# Mutating a nanobody against a Fibrella PepSY domain-containing protein

Target, the PepSY domain-containing protein from Fibrella: MPQLTEQEVIKMAAQALQTHKMGFDPLEGFQARYVENKSLRDGQIDSVWIVSYVTPPSSFDQHDHFMYISDSRGEILYIITQSGYVG

Starting nanobody, numbered sequentially along its chain: QVQLVESGGGLVQAGGSLRLSCAASGFTYTIYSAYWYRQAPGKEREWVAAIYSPGGSIRYADSVKGRFTISRDNAKNTVYLQMNSLKPEDTAVYYCNVLLVSEYSDFHWYWGQGTQVTVSA

All structures here were predicted, and every verdict on binding was computed from them rather than measured.

## Step 1: Tyr52Phe

Tyr52Phe, in the nanobody's CDR2, was expected to help and became the incumbent. The tyrosine had rested against target Val54 and Gln62 and hydrogen-bonded to the Gln62 backbone. Phenylalanine lost that bond but extended its packing to target His63 and Asp64, while binder Gly55 and Ser57 gained backbone hydrogen bonds to target Glu28. Removing the hydroxyl probably let the ring and its loop settle more closely.

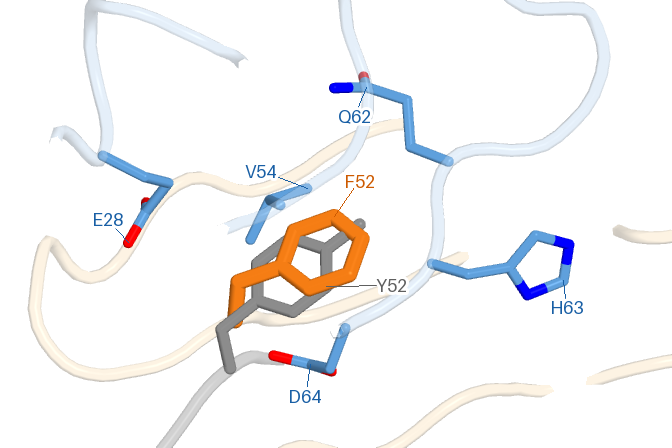
Tyr52Phe beside target Glu28, Val54 and Gln62 to Asp64, with the old side chain gray, the new one orange and target residues blue. Dashes in these pictures mark polar contacts in a single prediction; the text goes by what most predictions agree on, which may be fewer bonds.

## Step 2: Tyr32Leu, Ser53Ala, Gly55Ile

Together, Tyr32Leu, Ser53Ala and Gly55Ile scored below the incumbent. In CDR1, Tyr32 had hydrogen-bonded to target Ser52 and leaned on target Phe66, whereas leucine, with no hydroxyl, only grazed Phe66. Ala53 gained a backbone bond to target Asp64, and Ile55 added packing against target Glu28. Losing the tyrosine may have outweighed these gains.

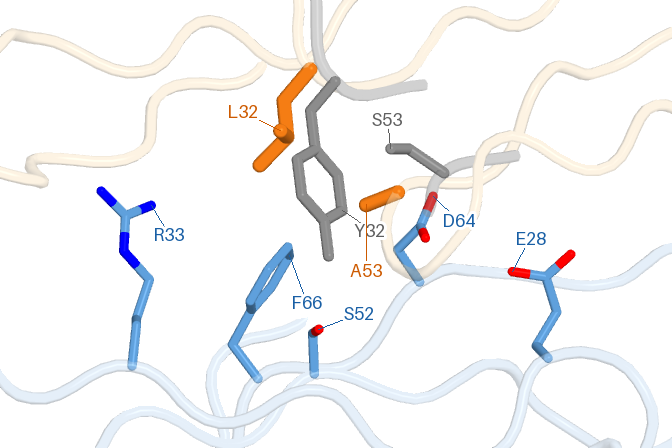
Tyr32Leu and Ser53Ala near target Glu28, Ser52, Asp64 and Phe66.

## Step 3: Phe52Asn, Ser53Ile, Pro54Gly

The CDR2 trio Phe52Asn, Ser53Ile and Pro54Gly was disfavored by the calculation. Asn52 hydrogen-bonded to target Asp64 but kept only Val54 of the ring's packing partners. Ile53 spread across target Gln31 and Ser52 to Val54, while Gly54 gave up most of the proline's contact with Gln31. Binder residues 55 and 57 lost their backbone bonds to target Glu28, suggesting a less well seated loop.

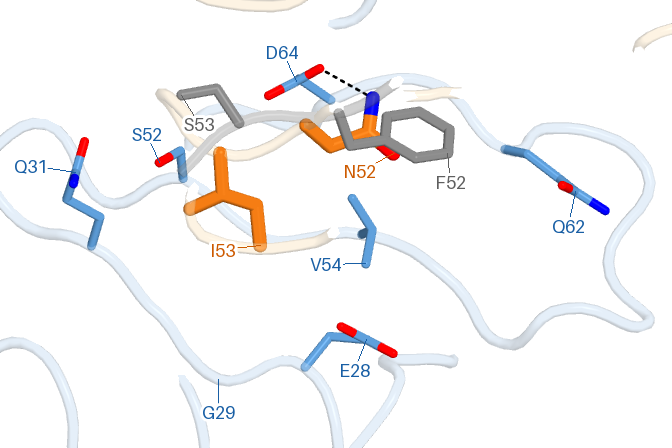
Phe52Asn and Ser53Ile among target Glu28, Gln31, Ser52, Val54, Gln62 and Asp64.

## Step 4: Ser33Asn, Tyr35Asn, Trp109Val

Combining Ser33Asn, Tyr35Asn and Trp109Val was expected to hurt greatly, and the complex could not be modelled reliably. In the incumbent, Ser33 and Tyr35 of CDR1 both hydrogen-bonded to target Asp64, while Trp109 of CDR3 covered target Asp64, Phe66, Thr81 and Gln82. Disturbing so much around one aspartate plausibly undermined the interface.

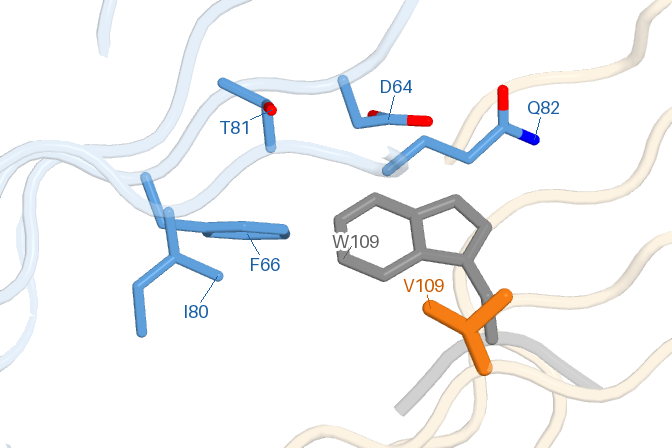
Trp109Val laid onto the incumbent's pose, by target Asp64, Phe66 and Ile80 to Gln82.

## Step 5: Phe52Leu, Asp106Ala

With Phe52Leu and Asp106Ala, the design scored far below the incumbent. Its placement was too uncertain to show new contacts. Leucine lacks phenylalanine's broad, flat face, and alanine cannot form the salt bridge between CDR3 Asp106 and target Lys38, so either could have been responsible.

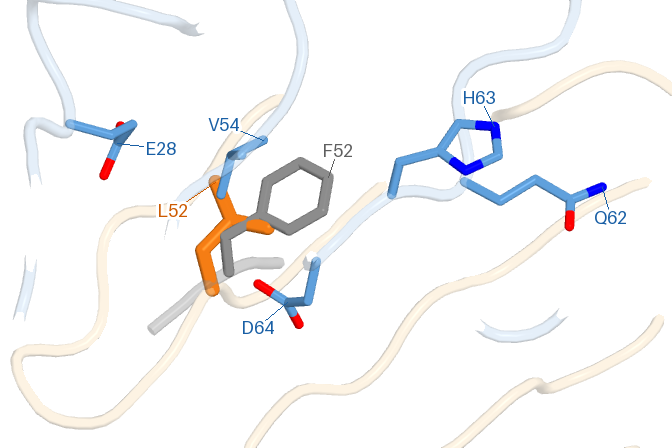
Phe52Leu near target Glu28, Val54 and Gln62 to Asp64.

## Step 6: Phe52Ile, Leu99Ala, Phe107Arg

The calculation disfavored Phe52Ile with Leu99Ala and Phe107Arg. Ile52 touched target Glu28 and Val54 but no longer Gln62 to Asp64. In CDR3, Ala99 lost the leucine's contact with target Phe66, and Arg107 found no lasting partner where phenylalanine had met target Arg33 and Phe66. The nanobody shifted, perhaps because so much hydrophobic cover had gone.

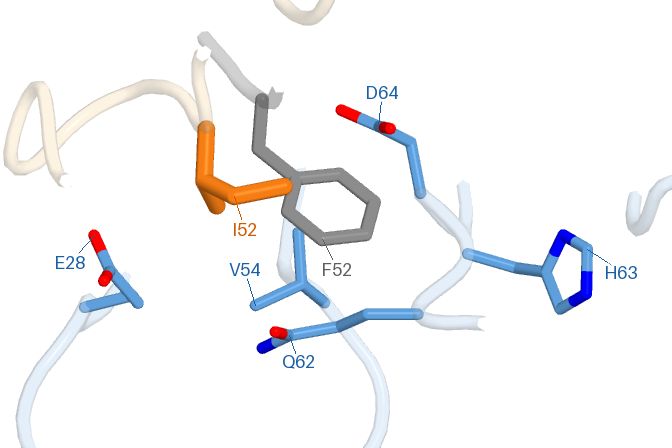
Phe52Ile beside target Glu28, Val54 and Gln62 to Asp64.

## Step 7: Phe52Asn, Pro54Glu, Tyr104Gly

Phe52Asn, Pro54Glu and Tyr104Gly were strongly disfavored, leaving no trustworthy model of the complex. The ring at 52 was gone, as was the proline that had lain against target Gln31. Tyr104 had bonded to target Lys38 through its backbone, which glycine could in principle still do. Added flexibility in both loops may have contributed.

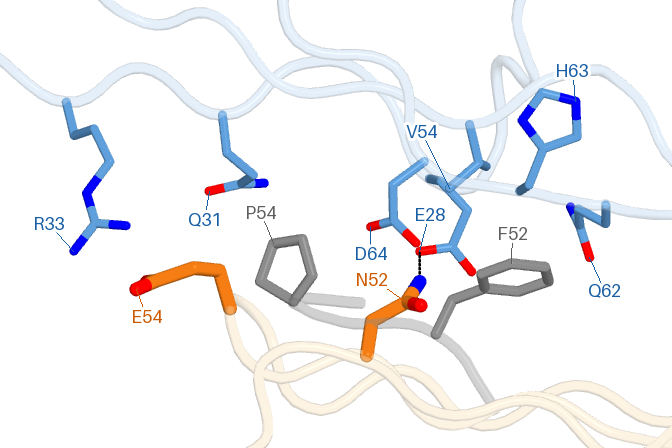
Phe52Asn and Pro54Glu near target Glu28, Gln31, Val54 and Gln62 to Asp64.

## Step 8: Gly55Arg, Ser105Gly, Phe107Tyr

Gly55Arg, Ser105Gly and Phe107Tyr scored about level with the incumbent, which stayed. Arg55 kept the backbone bond to target Glu28 and added packing there. Gly105 traded the serine's bonds to target Arg33 and Lys38 for a backbone bond to target Tyr68. Tyr107 hydrogen-bonded to Arg33 and lay against target Ile50 and Phe66. Gains and losses apparently balanced.

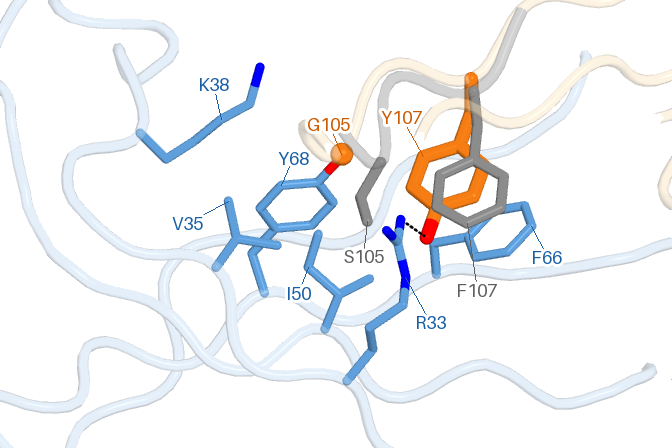
Ser105Gly and Phe107Tyr among target Arg33, Lys38, Ile50, Phe66 and Tyr68.

## Step 9: Ser57Arg, Phe107Met

Pairing Ser57Arg with Phe107Met was expected to hurt. Ser57 had bonded to target Glu28 through both backbone and side chain; arginine instead formed a salt bridge with it and reached target Leu27. Met107 kept contact with target Phe66 and exchanged Arg33 for Ile50. Hydrogen bonds from binder Tyr35, Gly55 and Ser105 disappeared, which may have cost more than the charge pair returned.

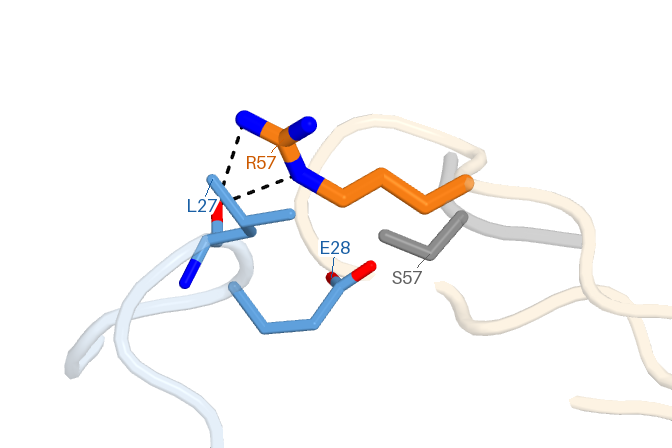
Ser57Arg beside target Leu27 and Glu28.

## Step 10: Ser53Arg, Gly55Arg, Glu103Ser

The calculation favored Ser53Arg, Gly55Arg and Glu103Ser, and all three were carried forward. Ser53 had hardly reached the target, but Arg53 formed a salt bridge with target Glu28 and hydrogen bonds to the backbone of target Glu28, Gly29 and Ser52. Arg55 only brushed target Gln31, and CDR3 position 103 had no stable contact before or after. Arginine's long reach and positive charge plausibly suited this acidic loop, although Arg53 was never tested alone.

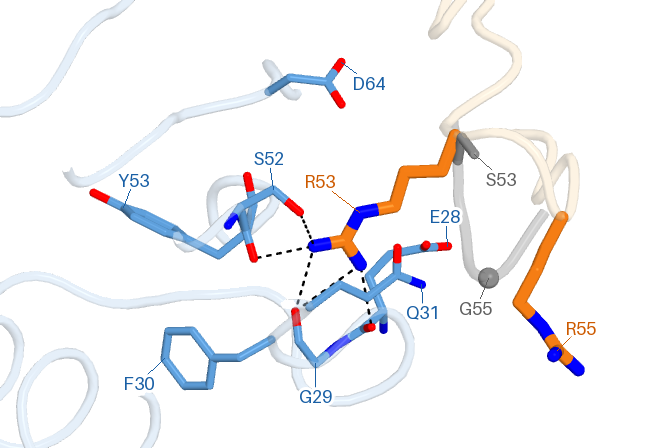
Ser53Arg and Gly55Arg by target Glu28 to Gln31, Ser52 and Asp64.

## Step 11: Ser33Pro, Tyr104Phe, Phe107Trp

A design carrying Ser33Pro, Tyr104Phe and Phe107Trp scored far below the new incumbent. Pro33 pressed against target Asp64 and Phe66 but could not donate the serine's hydrogen bond. Phe104 lost the backbone bond to target Lys38, while Trp107 met target Ile50 and Phe66 as its predecessor had. The nanobody moved and its Tyr32 lost its partners, possibly because proline disturbed CDR1.

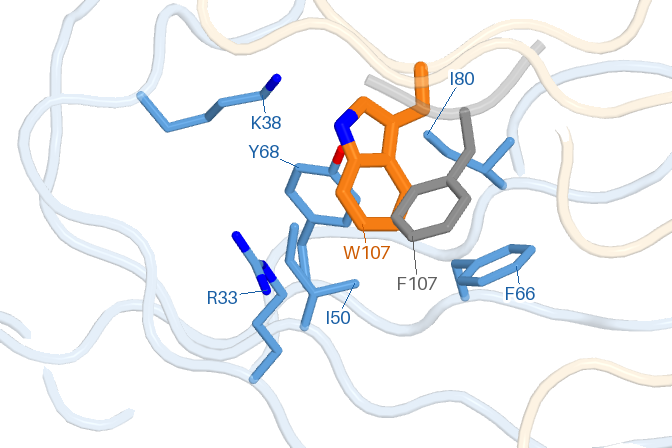
Phe107Trp near target Arg33, Lys38, Ile50, Phe66, Tyr68 and Ile80.

## Step 12: Leu99Val, Phe107Pro

Leu99Val with Phe107Pro was expected to make little difference, and neither was kept. The shorter Val99 retained target Phe66 but lost Asp64. Pro107 also stayed on Phe66, exchanging target Ile50 for Ile80. CDR3 rearranged its contacts: Val101, Ser102 and Asp106 gained some while Tyr104 and Ser105 lost others, seemingly an even trade.

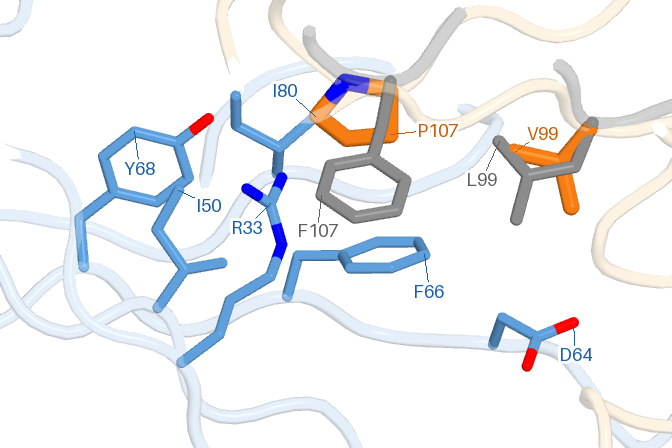
Leu99Val and Phe107Pro among target Ile50, Asp64, Phe66 and Ile80.

## Step 13: Ser33Ile, Arg53Asn

Ser33Ile and Arg53Asn were heavily disfavored, and no dependable binding arrangement emerged. Isoleucine has no hydroxyl to offer target Asp64, and asparagine lacks the length and charge with which Arg53 had engaged target Glu28. Every design that replaced Ser33 scored far lower, which cast suspicion on that position, though each carried other mutations.

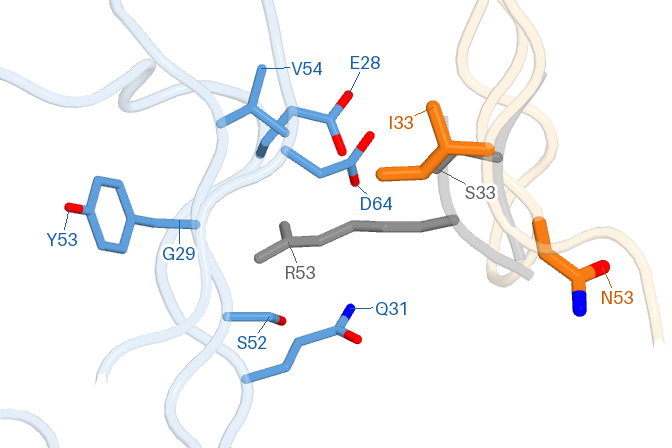
Ser33Ile and Arg53Asn laid onto the incumbent's pose, near target Glu28, Gln31, Ser52 and Asp64.

## Step 14: Tyr29Phe, Phe107Pro

Tyr29Phe and Phe107Pro scored above the incumbent and replaced it. CDR1 position 29 made no lasting target contact with either ring. Pro107 again moved from target Ile50 to Ile80 while keeping Phe66, and may have stiffened CDR3 usefully. Binder Arg53 lost its salt bridge and other contacts with target Glu28, as Phe52 and Arg55 gained contacts there. Because the same proline brought no gain alongside Leu99Val, either Phe29 helped indirectly or keeping Leu99 mattered, or both.

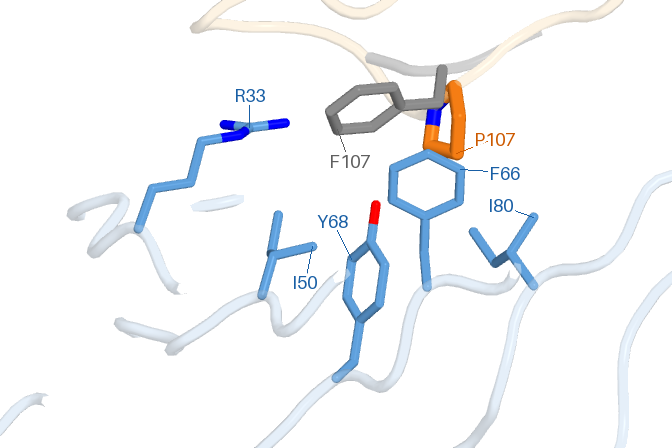
Phe107Pro beside target Ile50, Phe66, Tyr68 and Ile80.

## Step 15: Thr30Ser, Ile58Pro, Ser105Asp

The calculation neither favored nor disfavored Thr30Ser, Ile58Pro and Ser105Asp, so the incumbent remained. Positions 30 and 58 had no persistent target contacts. Asp105, like the serine, only skimmed target Arg33 and Lys38 despite its complementary charge. Binder Arg59 gained a salt bridge to target Glu28, perhaps offsetting backbone bonds lost by Arg55 and Gly56.

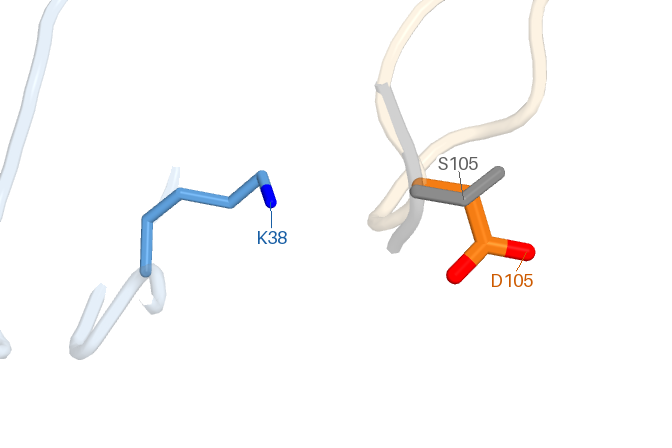
Ser105Asp near target Lys38.

## Step 16: Pro54Lys, Ser57Met, Trp109Val

Pro54Lys, Ser57Met and Trp109Val together were expected to hurt badly. Lys54 lost the proline's contact with target Gln31. Met57 reached target Leu27 but forfeited the side-chain hydrogen bond to target Glu28. Val109 kept only target Gln82, leaving Asp64, Phe66 and Thr81 without the tryptophan's cover. That loss was a likely contributor, consistent with step 4.

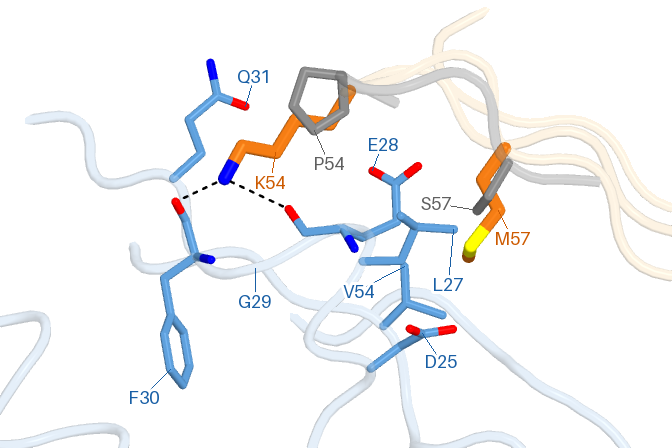
Pro54Lys and Ser57Met near target Asp25, Leu27, Glu28 and Gln31.

## Step 17: Phe52Asn

On its own, Phe52Asn scored far below the incumbent. Asparagine hydrogen-bonded to target Asp64 and still touched Val54, but lost the ring's contacts with target Glu28, Gln62 and His63. Binder Trp47, Gly56 and Arg59 lost contacts too. This single mutation showed the calculation's preference for phenylalanine, presumably because one polar bond could not replace a broad surface that also supported its neighbors.

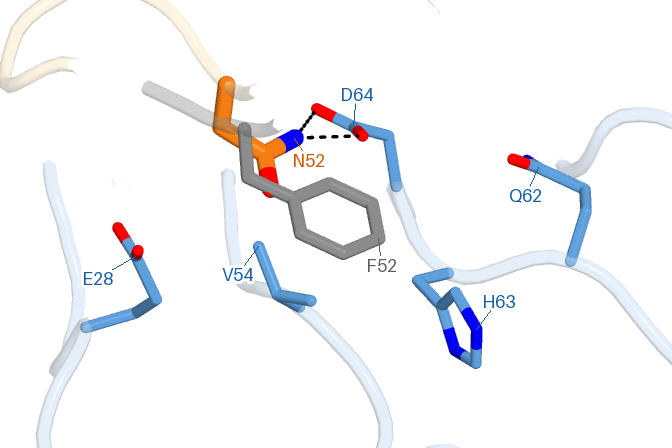
Phe52Asn beside target Glu28, Val54 and Gln62 to Asp64.

## The resulting design

The best design came from step 14 and carried Tyr29Phe, Tyr52Phe, Ser53Arg, Gly55Arg, Glu103Ser and Phe107Pro. It scored far above the starting nanobody, with a confidently predicted interface.

Final sequence: QVQLVESGGGLVQAGGSLRLSCAASGFTFTIYSAYWYRQAPGKEREWVAAIFRPRGSIRYADSVKGRFTISRDNAKNTVYLQMNSLKPEDTAVYYCNVLLVSSYSDPHWYWGQGTQVTVSA

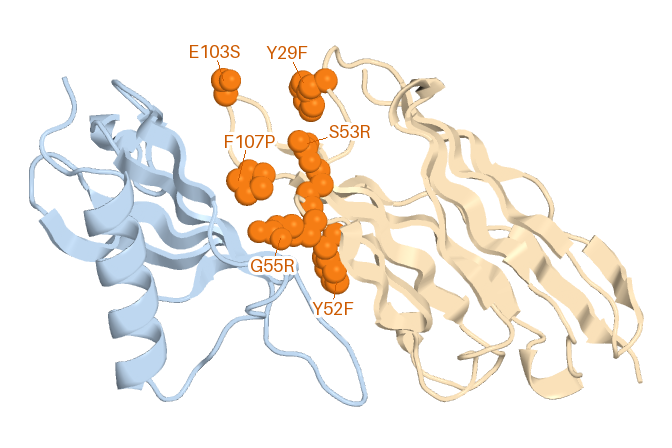
The whole final complex, with the target pale blue, the nanobody pale orange and side chains that differ from the start as orange spheres.

## What this target wants

The predictions favor an aromatic ring at binder position 52, against target Val54 and Gln62 to Asp64, with phenylalanine ahead of tyrosine. This is the only preference established by single mutations; the rest is inferred from combinations.

Around target Asp64, they favor hydroxyls from binder Ser33 and Tyr35. Target Phe66 appears to want hydrophobic cover from binder Tyr32, Leu99 and Trp109, joined by a nonpolar residue such as proline at 107. Nearby, binder Asp106 supplies a negative partner for target Lys38.

At target Glu28, the favored design offers CDR2 backbone hydrogen bonds and a small polar Ser57, with Pro54 alongside on target Gln31. Binder Arg59 pairs with target Asp25. Arginines at 53 and 55 arrived with a predicted gain, although the Arg53 salt bridge did not last.

The predictions argue against removing the ring at 52, shrinking Trp109, replacing Ser33 or Pro54, and trading hydrophobic cover or a network of hydrogen bonds for one new polar contact.